This target is a small nickel-binding protein of the CooT family, from the bacterial phylum Chloroflexota; the 66 residues shown may be only one domain of it. The binder is an antibody Fv, a VH paired with a VL, and each chain is numbered straight through from its first residue.

Target: MCIATVYVDEAGRMERVMQDVISVESENYGILLTTILGEEKLLEGKIKDIDFLKHSVIVEKDTSNK

Starting binder: VH: QVQLVQSGAEVKKPGSSVKVSCKASGGTSSNLLISWVRQAPGQGLEWMGWIYIGDGDTNYAQKFQGRVIITADESSNTAYMELNSLKSEDTAVYYCAKEIEVISLLSGPSHFYLINIWGQGTMVTVSS VL: DIVLTQTPLSLPVSLGDQASISCRSSQSLLDSNGNTYLHWYLQKPGQSPKLLIYKVSYRYSGVPDRFSGSGSGTDFTLKISRVEAEDLGVYFCSQNYPGSPTTFGAGTKLELK

A model of the two together, with the target as the first chain:
Amino acid sequence: MCIATVYVDEAGRMERVMQDVISVESENYGILLTTILGEEKLLEGKIKDIDFLKHSVIVEKDTSNK
Amino acid sequence: QVQLVQSGAEVKKPGSSVKVSCKASGGTSSNLLISWVRQAPGQGLEWMGWIYIGDGDTNYAQKFQGRVIITADESSNTAYMELNSLKSEDTAVYYCAKEIEVISLLSGPSHFYLINIWGQGTMVTVSS
Amino acid sequence: DIVLTQTPLSLPVSLGDQASISCRSSQSLLDSNGNTYLHWYLQKPGQSPKLLIYKVSYRYSGVPDRFSGSGSGTDFTLKISRVEAEDLGVYFCSQNYPGSPTTFGAGTKLELK
Repeated sequence: MCIATVYVDEAGRMERVMQDVISVESENYGILLTTILGEEKLLEGKIKDIDFLKHSVIVEKDTSNK
Repeated sequence: QVQLVQSGAEVKKPGSSVKVSCKASGGTSSNLLISWVRQAPGQGLEWMGWIYIGDGDTNYAQKFQGRVIITADESSNTAYMELNSLKSEDTAVYYCAKEIEVISLLSGPSHFYLINIWGQGTMVTVSS
Repeated sequence: DIVLTQTPLSLPVSLGDQASISCRSSQSLLDSNGNTYLHWYLQKPGQSPKLLIYKVSYRYSGVPDRFSGSGSGTDFTLKISRVEAEDLGVYFCSQNYPGSPTTFGAGTKLELK
């Protein structure tokens, strides 16, 4: 349960951007993702959904920062 | 979290070369993008070039083309910067820095790389 | 190369002051995807630079909300609403517009009066 796959939802289209994610840090305008092996990405967006059964995190465009 | 540890300070004579190492630790993949940036005493920052550790692709600032050689050893996750034909104006702190992928969703998905983690710096002094 | 011009080069303040630092680019940093490739770094005395703000206004992880970035195209501003002792150091703007080499401004030293 400590490893997740992160997807980006672009108007209903789902794209995997990172797997084996152990850390998700949500900051003001972005999300810092870290894998078990230490790979990092900054993802611009907000968490739309978390599915604990599928071990998935869905991220979408953050329009609230306008 | 990735950490970058650089080799120790160097004192060099004009006309010689220096090779600074930068070891990445923290269990990261072979896809690290490492930039080299220098800072002369009391001065600003000057980008020298980058390398992808995994495939060895490089890009050099035009000012350093022909004098700088950036290499990597993927098995040890280490990047190297060699600067040749040293002059007194090459006296500076030399930093390696890791770039992070930034994924933007503004007008649809796009991405770029951005320096986010810096090594501790290596002082190189060139004096006669 | 894209030139970044920072003003002022030295900014004396008292703690609690508002501070404002300007960065002007020799060409637009906005691309067709809507990204603006202007970033801010803080170098505290005796330390390596640290990422503060990216893409004009996005605060990096752990950066307090008293820091704000703004601007468009070629003119950018970093503001500190209430300067604290930990904010002292040299602030650099940086650009990494695609296809151009990364460059930095000359820096603005934020220091006590």

The site is a mix of strands and loops. Acidic residues crowd it, among them Glu15, Glu39, Glu40 and Glu44, with Lys41 and Lys61 as basic exceptions. Between the charges lie greasy patches: Val8, Leu42, Leu43 and the aromatic ring of Tyr29. A binder here has to satisfy both characters at once.

Every structure and every outcome below is computed; nothing has been measured at the bench. For the starting design, the modelling offers no placement on the target that can be trusted.

Problem: True or false: the VH p.Ile100Tyr variant, altered in CDR-H3, is predicted to bind the target less tightly than the starting design does.

Solution: True, it is predicted to bind less tightly. The replacement trades a greasy, branched side chain for a larger aromatic one with a hydroxyl. Neither version has a dependable pose, so the contacts can't say why. The starting design remains the best design so far.

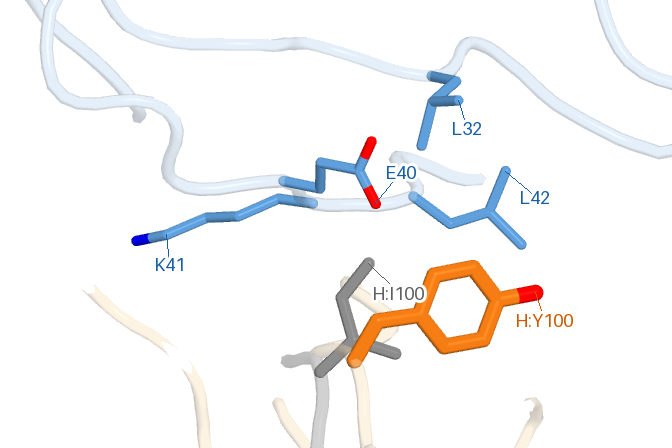
VH p.Ile100Tyr, with the old side chain in gray, the new one in orange and target residues Leu32, Glu40, Lys41 and Leu42 in blue. The close-ups each come from a single predicted structure, whose polar contacts are dashed; the text counts only contacts that most of the models share.

Problem: For predicted binding to the target, is the VH p.Pro109Arg variant, also altered in CDR-H3, an upgrade or a downgrade?

Solution: Neither; the prediction is a sideways move. Arginine brings a long, positively charged side chain in place of a rigid, uncharged one, and on paper that could appeal to an acidic surface. With no reliable pose before or after, there is no contact to show that it does. The replacement is not kept.

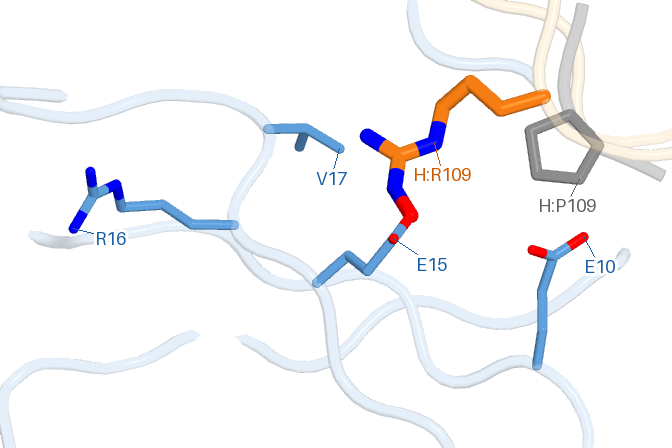
VH p.Pro109Arg, with target residues Glu10, Glu15, Arg16 and Val17 drawn.

Problem: Could you give a verdict on VH p.Ser29Ile/Ile100Arg/Glu101Thr, one replacement in CDR-H1 and two in CDR-H3: a help, a hindrance, or neither for predicted binding?

Solution: Neither, really; predicted binding is about the same. The variant gains grease at 29, gains a positive charge at 100 and loses a negative one at 101. Any of these could matter, but they arrive together and no trustworthy pose shows what they touch. The starting design stays in place.

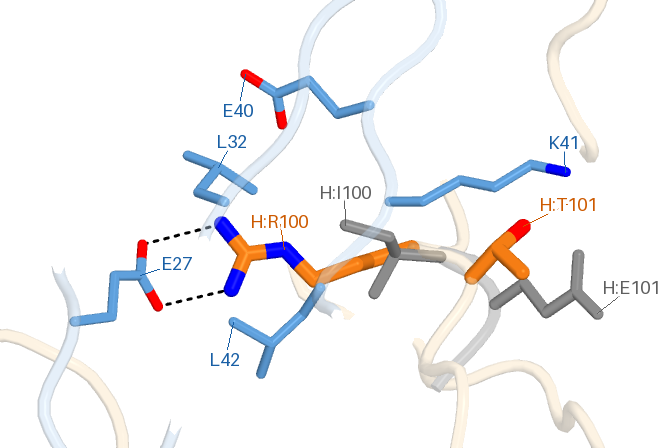
VH p.Ile100Arg/Glu101Thr, with target residues Glu27, Leu32, Glu40, Lys41 and Leu42 drawn.

Problem: Could VL p.Tyr54Met, a framework replacement right beside CDR-L2, boost the predicted affinity of the binder for the target?

Solution: Yes, it likely boosts binding, and by a large margin. A confident pose now appears, with Met54 of VL resting against the target's Tyr29 and Leu42. A likely reason is that methionine's greasy, flexible side chain suits this greasy patch. What Tyr54 did before can't be read, since the earlier pose was unreliable. This variant becomes the best design so far.

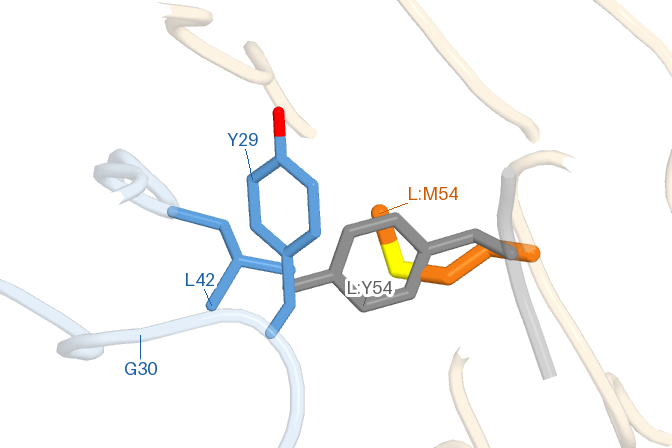
VL p.Tyr54Met, with target residues Tyr29, Gly30 and Leu42 drawn.

Problem: Quick sanity check on VH p.Ile100Tyr/Glu101Leu/Leu106Tyr, three replacements in CDR-H3: predicted gain, loss, or wash?

Solution: Loss, and a large one in the prediction. In the best design so far, Ile100 lies against the target's Glu40. Glu101 forms a salt bridge with Lys41 and pairs backbone to backbone with Leu42, despite sitting near the like-charged Glu39. Leu106 uses its backbone to hydrogen-bond Lys61. The variant has no dependable pose, so none of this can be counted on. Leucine at 101 cannot form the salt bridge, which may contribute, but the three changes can't be separated. The variant is dropped.

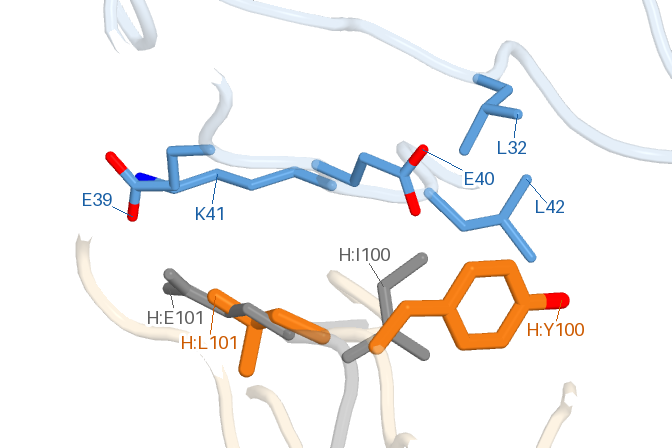
VH p.Ile100Tyr/Glu101Leu, with target residues Leu32, Glu39, Glu40, Lys41 and Leu42 drawn.

Problem: True or false: the VL p.Tyr58Asp variant, altered in CDR-L2, is predicted to bind the target more tightly than the best design so far does.

Solution: False; it is predicted to bind less tightly. Tyr58 of VL stacks its bulk against the target's Tyr29. Asp58 gives up that contact and places a negative charge near Glu44, so lost aromatic surface and charge repulsion are both plausible causes. Elsewhere, VH Ile100 and Leu105 pick up contacts with Lys41 and Leu43, but VL Lys55 loses its hydrogen bond to Tyr29. Tyr58 stays.

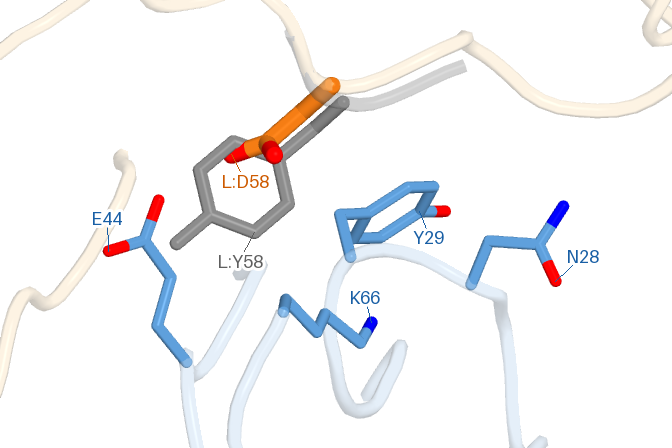
VL p.Tyr58Asp, with target residues Asn28, Tyr29, Glu44 and Lys66 drawn.

Problem: For predicted binding to the target, is the VH p.Pro109Ile variant, altered in CDR-H3, an upgrade or a downgrade?

Solution: Neither; predicted binding is about level. Pro109 touches the target's Glu15, and Ile109 keeps that contact while adding Val8, a sensible greasy pairing. Other contacts shift too: VH Leu105 gains Leu43 but loses its backbone hydrogen bond to Glu44, and VL Lys55 loses its hydrogen bond to Tyr29. Those losses may offset the gain. The replacement is not carried forward.

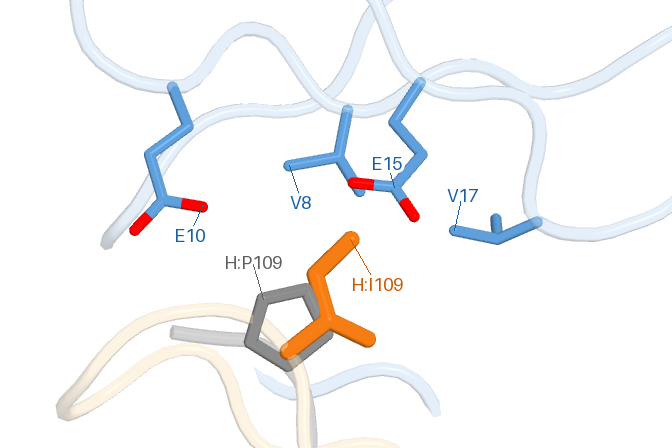
VH p.Pro109Ile, with target residues Val8, Glu10, Glu15 and Val17 drawn.

Problem: Could you give a verdict on VH p.Ile103Leu/Leu105Ile with VL p.Lys55Arg, two replacements in CDR-H3 and one in CDR-L2: a help, a hindrance, or neither for predicted binding?

Solution: A hindrance, and a large one by prediction. Beforehand, Ile103 packs against the target's Lys41 and Leu43 and pairs through its backbone with Leu42 and Glu44. Leu105 covers Val8 and Glu44, and VL Lys55 hydrogen-bonds Tyr29. Afterwards no pose can be trusted. All three replacements are conservative in size and charge, so the contacts don't explain so steep a fall, nor which change is to blame. The best design so far is unchanged.

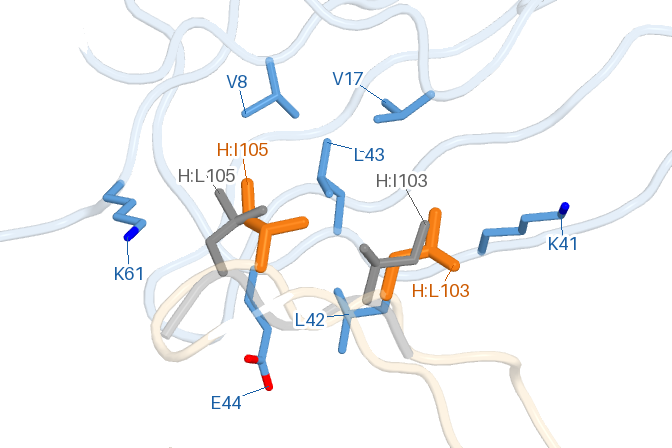
VH p.Ile103Leu/Leu105Ile, with target residues Val8, Val17, Lys41, Leu42, Leu43, Glu44 and Lys61 drawn.

Problem: Could VH p.Thr28Lys with VL p.Lys55Met/Arg59Ser, one replacement in CDR-H1 and two in CDR-L2, boost the predicted affinity of the binder for the target?

Solution: Yes, it likely boosts binding. Thr28 of VH had a side-chain hydrogen bond to the backbone of the target's Gly38; Lys28 instead pairs backbone to backbone with Leu37. VL Met55 still packs on Tyr29 but gives up lysine's hydrogen bond, and Ser59 keeps the backbone hydrogen bond to Asn28 that Arg59 made. VH Leu105 and Leu106 also gain contacts, with Leu43 and Glu44. The three replacements share the credit, since nothing isolates one. All three are carried forward in the new best design so far.

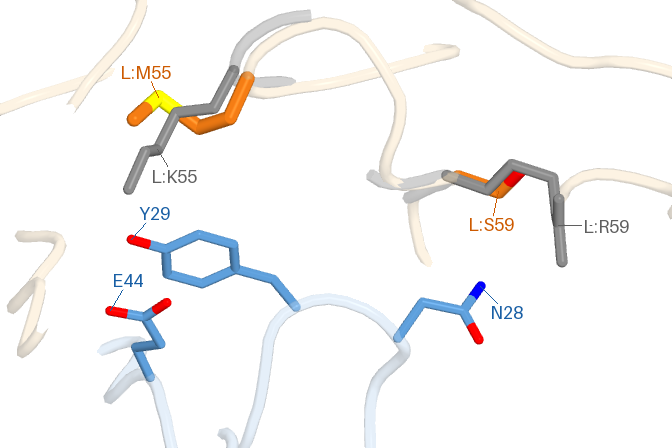
VL p.Lys55Met/Arg59Ser, with target residues Asn28, Tyr29 and Glu44 drawn.

Problem: Quick sanity check on VH p.Ile100Lys in CDR-H3: predicted gain, loss, or wash?

Solution: Loss, and the predicted drop is large. Ile100 nestles against the target's Glu40 and Lys41; with Lys100, the confident pose disappears. Lysine could in principle attract Glu40, but it would also bring a positive charge towards Lys41 and give up isoleucine's greasy surface. That may be the trouble, though the lost pose leaves it unproven. Ile100 is retained.

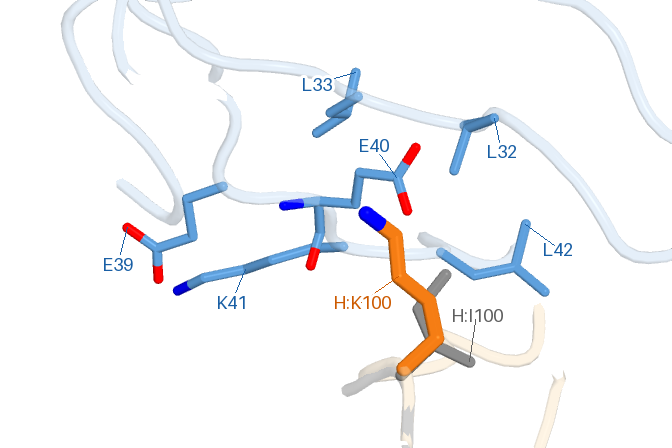
VH p.Ile100Lys laid onto the earlier design's pose, with target residues Leu32, Leu33, Glu39, Glu40, Lys41 and Leu42 drawn.

Problem: True or false: the VH p.Val102Ile variant, altered in CDR-H3, is predicted to bind the target less tightly than the best design so far does.

Solution: False; predicted binding is roughly equal. Val102 sits against the target's Tyr29, and the slightly larger Ile102 does the same while also reaching Leu42. The extra greasy contact looks reasonable but brings no clear predicted benefit. Val102 stays.

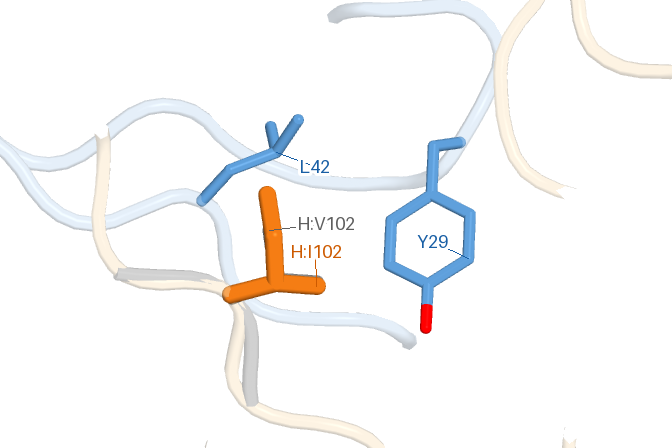
VH p.Val102Ile, with target residues Tyr29 and Leu42 drawn.

Problem: For predicted binding to the target, is VH p.Pro109Ile, now placed in the current best design so far, an upgrade or a downgrade?

Solution: An upgrade, by prediction. In this background Pro109 makes only fleeting contact with the target's Glu10 and Glu15, whereas Ile109 settles against Val8 and Glu15. Greasy contact with Val8 is a likely reason. The same replacement was level in the earlier background, so its value seems to depend on the surrounding design. It is kept, and this variant is the new best design so far.

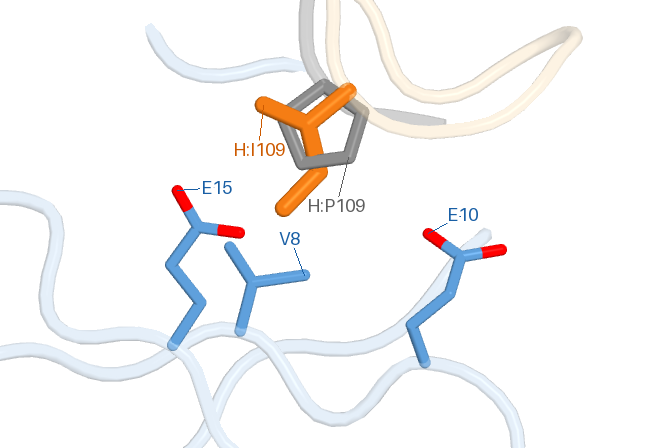
VH p.Pro109Ile, with target residues Val8, Glu10 and Glu15 drawn.

Problem: Could you give a verdict on VH p.Asp55Asn in CDR-H2: a help, a hindrance, or neither for predicted binding?

Solution: Neither, really. The replacement removes a negative charge, but neither Asp55 nor Asn55 holds a lasting contact with the target, which fits the level prediction. A new backbone pairing between VH Ser29 and the target's Leu37 doesn't shift the result. Asp55 stays.

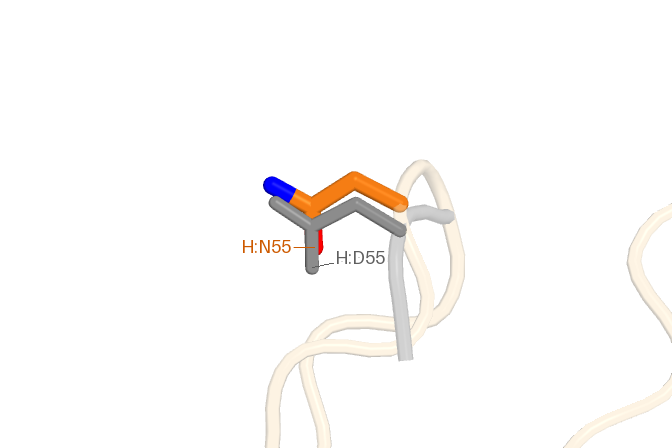
VH p.Asp55Asn, with no target residue close enough to be drawn.

Problem: Could VH p.Leu106Ser in CDR-H3 boost the predicted affinity of the binder for the target?

Solution: No, binding likely stays level. Leu106 hydrogen-bonds the target's Glu44 and Lys61 through its backbone, and Ser106 keeps both bonds. Only leucine's packing against Glu44 is lost. The preserved backbone bonds probably explain why the swap costs so little. Leu106 remains.

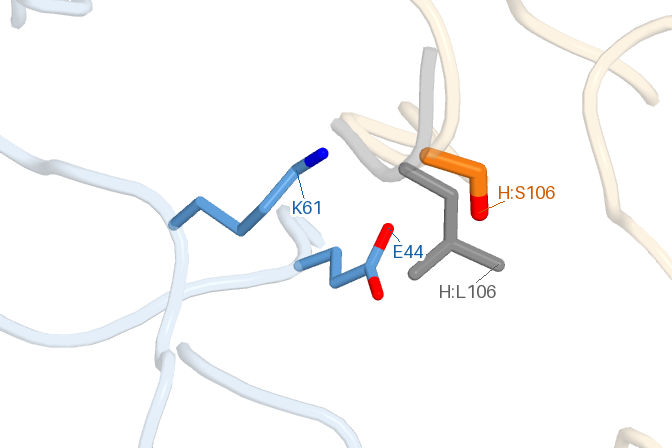
VH p.Leu106Ser, with target residues Glu44 and Lys61 drawn.

Problem: Quick sanity check on VH p.Val102Ile, placed in the design that now carries Ile109: predicted gain, loss, or wash?

Solution: Wash. As before, Ile102 keeps valine's contact with the target's Tyr29 and adds Leu42. VH Asn31 also comes to rest against Glu39. Even so, the prediction doesn't separate the two designs, and Val102 stays.

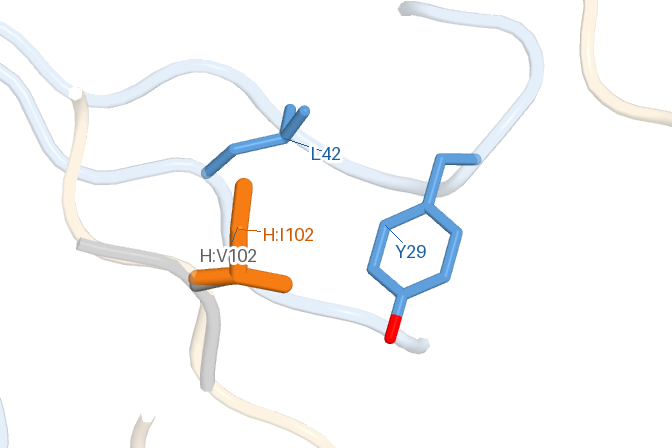
VH p.Val102Ile, with target residues Tyr29 and Leu42 drawn.

Problem: True or false: the variant combining VH p.Val102Ile/Leu106Ser in CDR-H3 with VL p.Thr102Ile in CDR-L3 is predicted to bind the target more tightly than the best design so far does.

Solution: False; predicted binding is roughly equal. Ile102 of VH again adds Leu42 to its Tyr29 contact, and Ser106 again keeps the backbone bonds to Glu44 and Lys61 without leucine's packing. Residue 102 of VL has no steady contact with the target in either form. None of the three is carried forward.

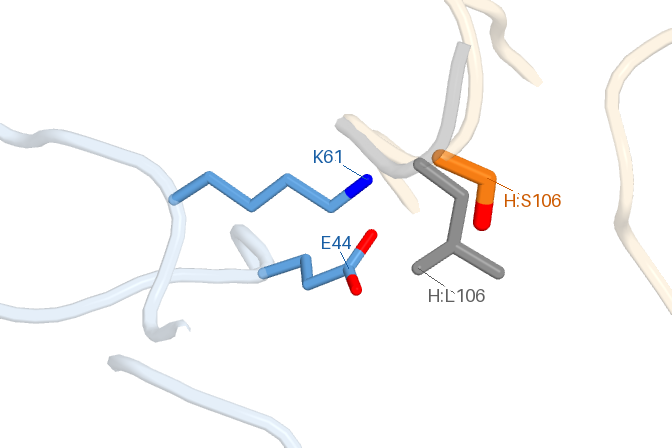
VH p.Leu106Ser, from the variant that also carries VH p.Val102Ile and VL p.Thr102Ile, with target residues Glu44 and Lys61 drawn.

Problem: For predicted binding to the target, is the VH p.Ile53Leu variant, altered in CDR-H2, an upgrade or a downgrade?

Solution: Neither; a sideways move, by prediction. The two side chains are alike in size and greasiness, and neither makes steady contact with the target, so a level result is no surprise. Ile53 stays.

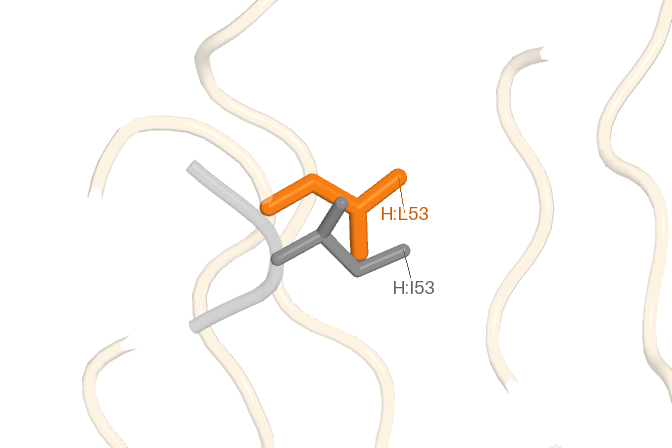
VH p.Ile53Leu, with no target residue close enough to be drawn.

The overall best is therefore the variant that took up VH p.Pro109Ile on its second appearance. It also carries VH p.Thr28Lys and VL p.Tyr54Met/Lys55Met/Arg59Ser, and it is predicted to bind far better than the starting design.

Final binder: VH: QVQLVQSGAEVKKPGSSVKVSCKASGGKSSNLLISWVRQAPGQGLEWMGWIYIGDGDTNYAQKFQGRVIITADESSNTAYMELNSLKSEDTAVYYCAKEIEVISLLSGISHFYLINIWGQGTMVTVSS VL: DIVLTQTPLSLPVSLGDQASISCRSSQSLLDSNGNTYLHWYLQKPGQSPKLLIMMVSYSYSGVPDRFSGSGSGTDFTLKISRVEAEDLGVYFCSQNYPGSPTTFGAGTKLELK

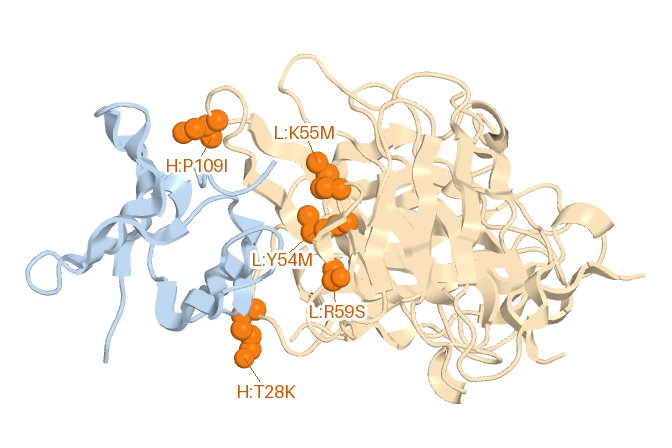
The whole final complex, with the target in pale blue, the binder in pale orange and the side chains that differ from the start as orange spheres.

What does this target want from a binder? The predictions favor a CDR-H3 that carries most of the interface, helped by CDR-L2 and its framework neighbor, with a smaller share from CDR-H1.

On VL, the target's Tyr29 wants greasy or aromatic company. Met54 has the clearest support, and Tyr58 is favored over an acidic residue, which would sit near Glu44. Met55 also packs there, but its benefit can't be separated from the changes made alongside it.

On VH, position 100 favors isoleucine: tyrosine and lysine each do worse alone, while arginine was only seen among other changes, before any reliable pose. Glu101 looks valuable for its salt bridge with Lys41, though it was never replaced by itself. Ile103 and Leu105 are best left alone, with the same caution. Position 109 favors a greasy side chain that reaches Val8, at least in the later background.

Some positions are forgiving. Valine and isoleucine are about equal at VH 102, and 106 tolerates serine, probably because its backbone does the bonding. Changes at VH 53 and 55, which lie away from the target, offer little. The main things to avoid are an acid beside Glu44, a lysine at VH 100, and several simultaneous changes in the heart of CDR-H3.